# Design review: a minibinder for Dad3

The target was DASH complex subunit Dad3 from Schizosaccharomyces pombe.

Target sequence: MSLEEKRALQNQILAEYANLASNLETLVKVLQDMVYNPSNNILDSLRDLEKEVGLVYTLYKASVWAILADLENNQEGKSGMFQDES

Starting binder sequence: MAETLRYLRERKRIARKLLRKLRKLLKSSPDKKRIKKLIKAVENFYDSVVKAMEKFIEYLKAIMGPEAAAAFVAAN

In silico complex, binder last:
């Protein structure tokens, strides 16, 4: 597999994570709206899930950065280090 | 890599649990429009988790080979 093909797969993974984050944000907003405007007793049982989903969203961003670092290290191979660290 | 796979599996499991609870609620709730909207949102999240998992596994196969990737996935 060429370096270009490997990088394309990495970019596709990142794109799927971005889509995942967007869908998670939408889910959180819809769930919060239902919990804030309770029309039935079942929404109280969903409140634990709202907290759990919100925590998942918060930790998602940290996981993305860790994944990016891991993928970059694996591809880089530890050579050609010309100070491109931002 | 093991953390990424476990993370995605956990999100998948949570989404499945939410769907089961919401589909049950849909049958007994008078607020069907809002519950259907929530189900759709959970389904979209679930699909994106599955797609992310599939792409991650595809990446693993590319970097370590199909047999090694399968063993890694089974171990984690």
């Amino acid at each position: 597999m060429s370096l270009e093909e490997k990088r394309a797969l990495q970019n596709q993974i990142l794109a799927e994570y971005a889509n995942l984050a967007s869908n998670l944000e939408t889910l959180v907003k819809v769930l919060q709206d239902m919990v804030y405007n309770p029309s039935n007793n079942i929404l109280d049982s969903l409140r634990d899930l709202e907290k759990e989903v919100g925590l998942v969203y918060t930790l998602y961003k940290a996981s993305v950065w860790a994944i990016l670092a891991d993928l970059e290290n694996n591809q880089e191979g530890k050579s050609g280090m010309f100070q491109d660290e931002s | 890599m093991a953390e990424t796979l476990r993370y995605l599996r956990e999100r998948k499991r949570i989404a499945r649990k939410l769907l089961r609870k919401l589909r049950k609620l849909l049958k007994s709730s008078p607020d069907k429009k809002r519950i259907k909207k929530l189900i759709k949102a959970v389904e979209n999240f679930y699909d994106s988790v599955v797609k992310a998992m599939e792409k991650f596994i595809e990446y693993l196969k590319a970097i370590m080979g199909p047999e090694a990737a399968a063993a890694f996935v089974a171990a984690n």

Every structure and binding outcome described here was predicted by computation, not measured.

## Helix 1 and the loops

The first design changed L to Y at position 8, in the binder's helix 1, where the leucine had rested against target Y17. The mutation was expected to strengthen the complex greatly. The tyrosine kept that contact and also reached target L20, suggesting that a broad aromatic ring covered this hydrophobic patch better. This design became the template, the best so far and the basis for further mutations.

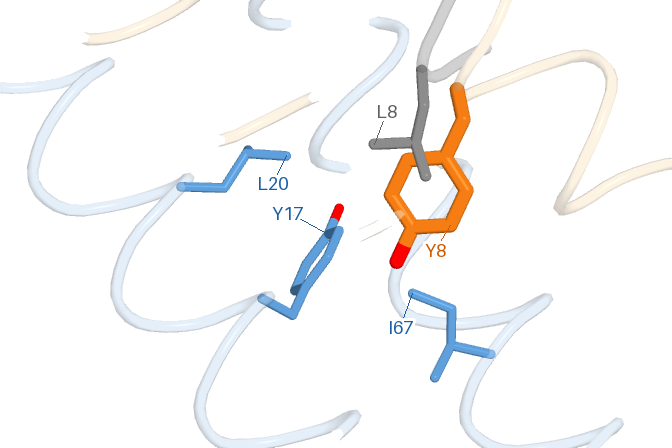
L to Y at position 8, with the old side chain in gray, the new one in orange, and target Y17, L20 and I67 in blue. Dashes in these pictures mark polar contacts in a single prediction; the text counts only contacts that most of the models share.

M to R at position 1 altered the binder's N-terminus, which lay against target D70 and hydrogen bonded to it through the backbone. As a result, predicted affinity fell sharply, and the template kept M1. Arginine preserved the backbone bond but lost the packing and formed no salt bridge with D70. An opposite charge was apparently no substitute for the methionine's fit.

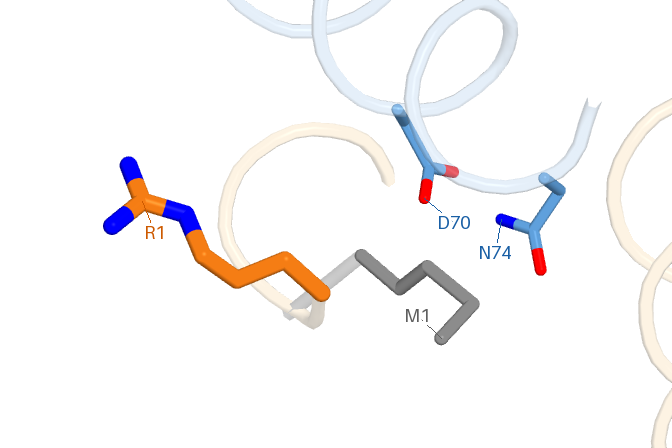
M to R at position 1, beside target D70 and N74.

D to L at position 31 replaced a residue in the loop between the binder's helices that only grazed target S39 and N40. Once it was made, the binder was predicted to grip far more loosely than the template, and the design was dropped. Its placement on the target was too uncertain to read contacts from. Aspartate may have helped shape the turn, but that remained conjecture.

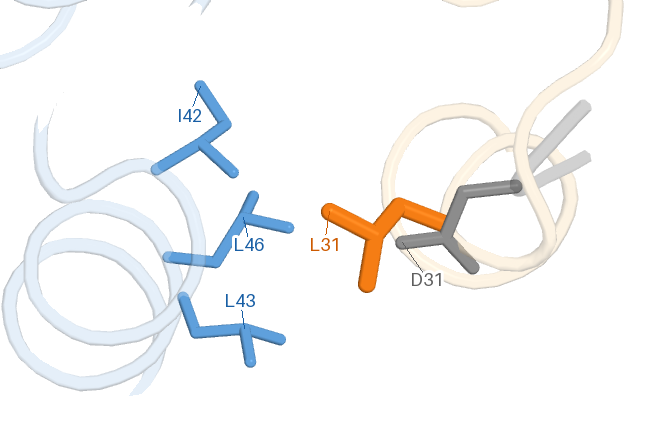
D to L at position 31, with the old binder laid onto the new pose near target I42, L43 and L46.

## The hydrophobic center

F to V at position 45 shortened a helix 2 side chain that touched target L20, N23, L24, L27 and V56. This was expected to weaken the complex severely, so F45 stayed. Valine still met target N23, L24 and L27 but no longer reached L20 or V56. The ring probably mattered because it bridged two helical stretches of the target, a distance valine could not span.

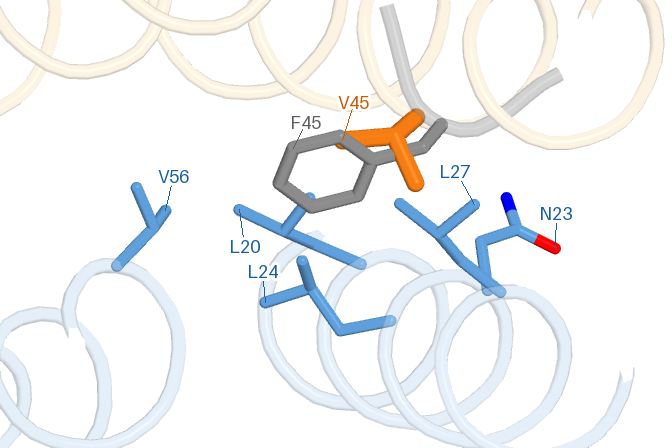
F to V at position 45, among target L20, N23, L24, L27 and V56.

The next design changed R to M at position 11 in helix 1. The arginine had hydrogen bonded to target Y17 and S63 and leaned on L59. With this mutation, computed affinity increased. Methionine gave up those bonds and settled against target L59 and Y60, while binder F56 picked up target I67. A flexible nonpolar chain likely suited these surroundings better than a charge, which is costly to remove from water. M11 joined the template.

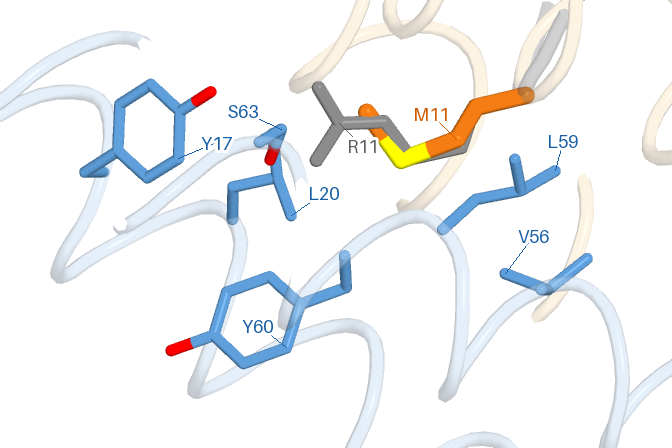
R to M at position 11, with target Y17, L59, Y60 and S63.

Two helix 2 mutations came together: D to E at position 47, which had no lasting target contact, and A to L at position 52, which just brushed target E16 and L20. With both made, the modelled grip was slightly tighter than the template's. Binder E47 still found no steady partner, whereas L52 lay against target E16 and Y17. Better filling by leucine was the plausible cause, though neither mutation was tested alone. Both were carried forward.

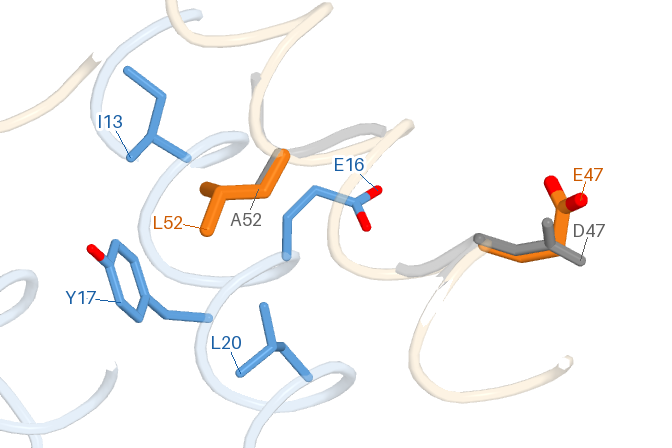
A to L at position 52 and D to E at position 47, with target I13, E16, Y17 and L20.

Y to F at position 8 removed the hydroxyl from a side chain that hydrogen bonded to target Y17 and contacted both Y17 and S63. The mutation was expected to leave the strength of the complex about unchanged, and the template retained Y8. Phenylalanine lost the bond but kept the packing, which suggested that the ring supplied most of the advantage over leucine.

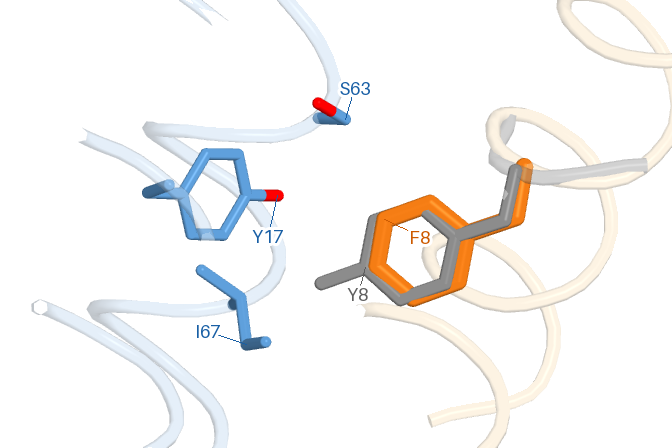
Y to F at position 8, beside target Y17, S63 and I67.

A to L at position 41 enlarged a helix 2 residue that sat against target L27. As a result, predicted affinity decreased, and the alanine stayed. Leucine added target T26 and V30, but binder F45 lost target L27 and binder N44 lost its backbone hydrogen bond to target N23. The extra bulk may have pushed the neighboring turn of the helix out of place.

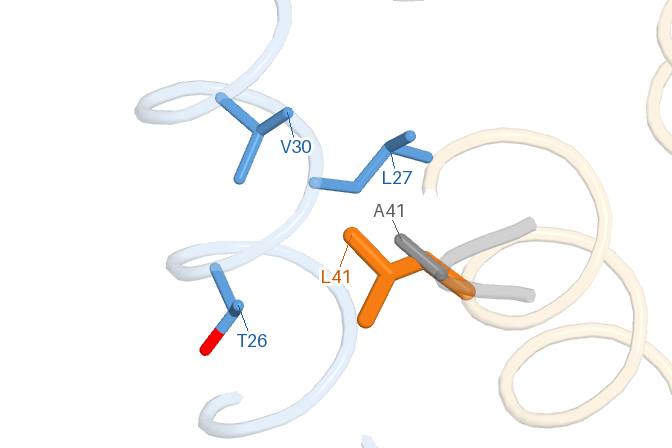
A to L at position 41, facing target T26, L27 and V30.

L to R at position 52 put a positive charge where leucine had met target E16 and Y17. After this mutation, the binder was predicted to hold on much more loosely than the template, which kept L52. Arginine formed a salt bridge with target E16 and touched I13, Y17 and L20, while binder K55 lost its hydrogen bond to target Q12. Placing a charge among those hydrophobic residues probably cost more than the salt bridge returned.

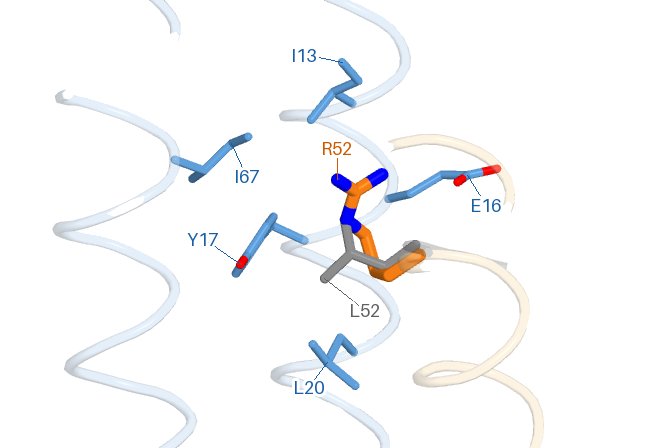
L to R at position 52, among target I13, E16, Y17 and L20.

## The ends and edges of the helices

R to L at position 34 fell early in helix 2, where arginine contacted target M34 and hydrogen bonded to the backbone of target N37. The complex was expected to be about as strong as before, and the template was left as it was. Leucine maintained the contact with M34 without the bond, so that bond seemed to contribute little.

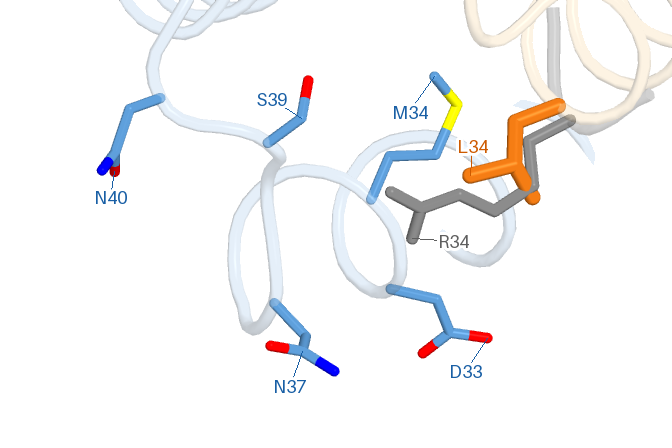
R to L at position 34, near target M34, N37 and S39.

Another design paired R to I at position 34 with Y to F at position 59, toward the other end of helix 2. Binder R34 had engaged target M34 and N37, and Y59 had rested on target Q10, I13 and L71. Together the mutations lowered computed affinity, and neither was kept. Isoleucine retained only target M34, while phenylalanine kept the tyrosine's partners and added target N74. Elsewhere, binder L18 lost target L49 and V53. Either the missing hydroxyl or isoleucine, whose branching suits helices less well than leucine's, could have been responsible.

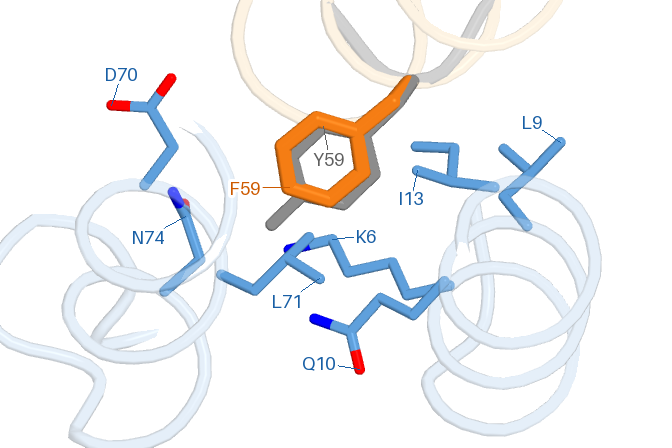
Y to F at position 59, with target Q10, I13, L71 and N74.

E to W at position 10 placed a large ring on helix 1, where glutamate had touched target L59. Once it was made, the modelled grip roughly matched the template's, and E10 remained. Tryptophan also met only target L59, suggesting that this position offered little extra surface for a larger side chain to cover.

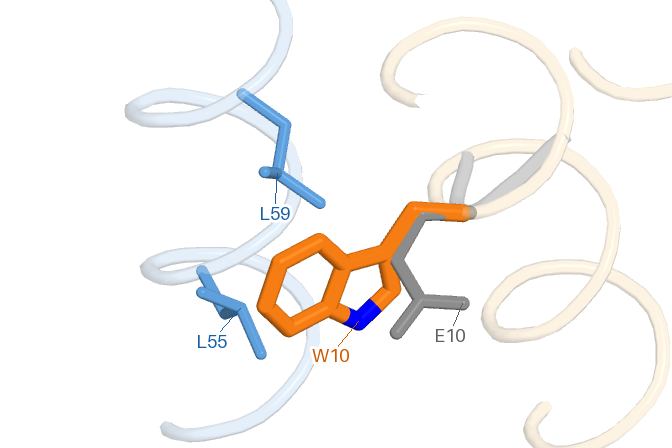
E to W at position 10, beside target L55 and L59.

K to L at position 12 was combined with L to I at position 18, both in helix 1. The lysine had no consistent target partner, while the leucine lay against target L49, E52 and V53. The pair was expected to make little difference to the complex and was not adopted. Binder L12 stayed out of contact, and I18 kept target L49 and E52 but lost V53. This patch appeared to tolerate a similarly sized hydrophobic residue, although offsetting effects could not be excluded.

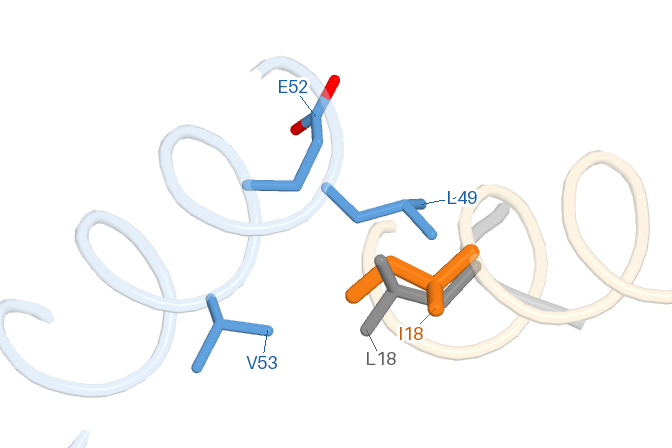
L to I at position 18, facing target L49, E52 and V53.

## The target-facing sides of both helices

V to W at position 42 added bulk to a helix 2 residue that contacted target L27. Predicted affinity decreased as a result, and the template kept V42. Tryptophan reached beyond L27 to target V53 and V56, but binder I14 lost target E52, binder L18 lost target V53, and binder K21 lost its salt bridge to target D48. The ring probably intruded on space that helix 1 needed.

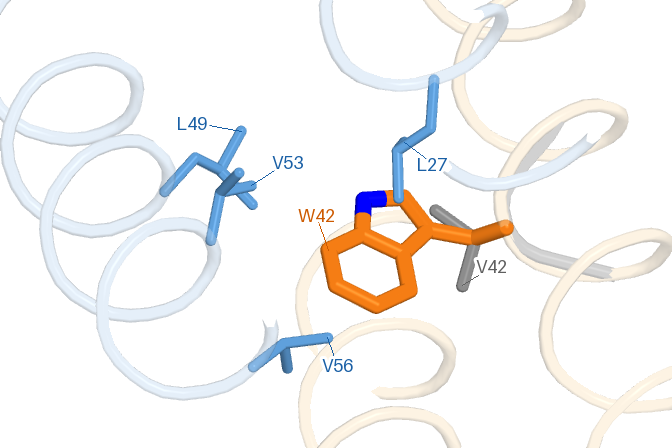
V to W at position 42, among target L27, L49, V53 and V56.

Y to L at position 8 and M to R at position 11 restored two starting residues. Binder Y8 had engaged target Y17 and S63, and M11 had covered target L59 and Y60. With both reverted, the binder was predicted to grip far more loosely than the template, and the design was set aside. Leucine only skimmed target L20, while arginine met target V56 and L59 but not Y60. This agreed with the earlier single mutations, which pointed to a ring at position 8 and an uncharged chain at 11.

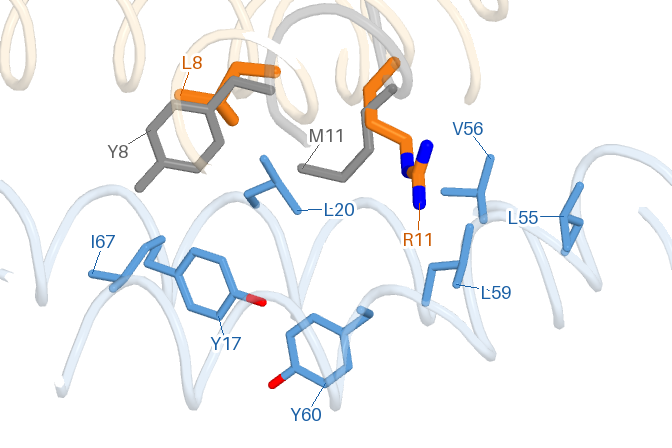
Y to L at position 8 and M to R at position 11, with target Y17, L20, V56, L59 and Y60.

F to L at position 56 removed a helix 2 ring that leaned on target I67. The mutation was expected to weaken the complex, so F56 was retained. Leucine touched both target I13 and I67, but binder Y8 traded its packing and hydrogen bond with target Y17 for contact with L20 and a bond to S63. The phenylalanine may have helped indirectly, by holding helix 1 in position.

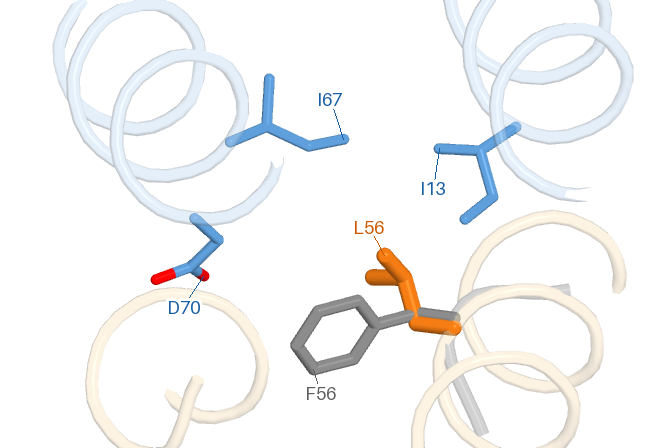
F to L at position 56, near target I13, I67 and D70.

## The whole interface

The best design carried L to Y at position 8, R to M at position 11, D to E at position 47 and A to L at position 52. It was predicted to bind far better than the starting binder, and its interface was modelled with confidence.

Final binder sequence: MAETLRYYREMKRIARKLLRKLRKLLKSSPDKKRIKKLIKAVENFYESVVKLMEKFIEYLKAIMGPEAAAAFVAAN

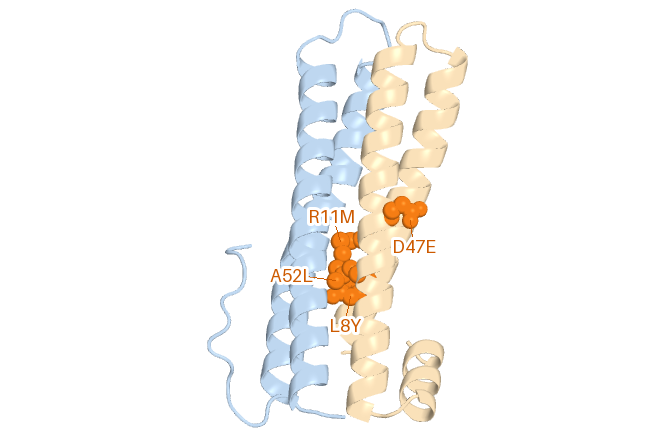
The final complex, with the target in pale blue, the binder in pale orange and the side chains that differ from the start as orange spheres.

The predictions favored two helices presenting a closely fitted, largely hydrophobic face. On helix 1, that meant an aromatic ring at position 8 against target Y17, with Y and F about equal, and methionine at 11 against target L59 and Y60. On helix 2, they favored phenylalanine at 45 to span target L20, L24, L27 and V56, phenylalanine at 56 beside target I67 and, more tentatively, leucine at 52. Binder L38 against target V30, L31 and M34, and the salt bridges from binder K17 and K21 to the acidic patch at target D48 and E52, also formed part of the interface but were never varied.

The predictions also favored keeping binder M1 and D31, along with the compact A41 and V42. Binder positions 10 and 34 accepted tryptophan and leucine respectively, without benefit. The mutations to avoid were arginine at 1, 11 or 52, removal of the rings at 8, 45 or 56, and added bulk at 41 or 42, where larger side chains touched more of the target but appeared to displace other binder contacts.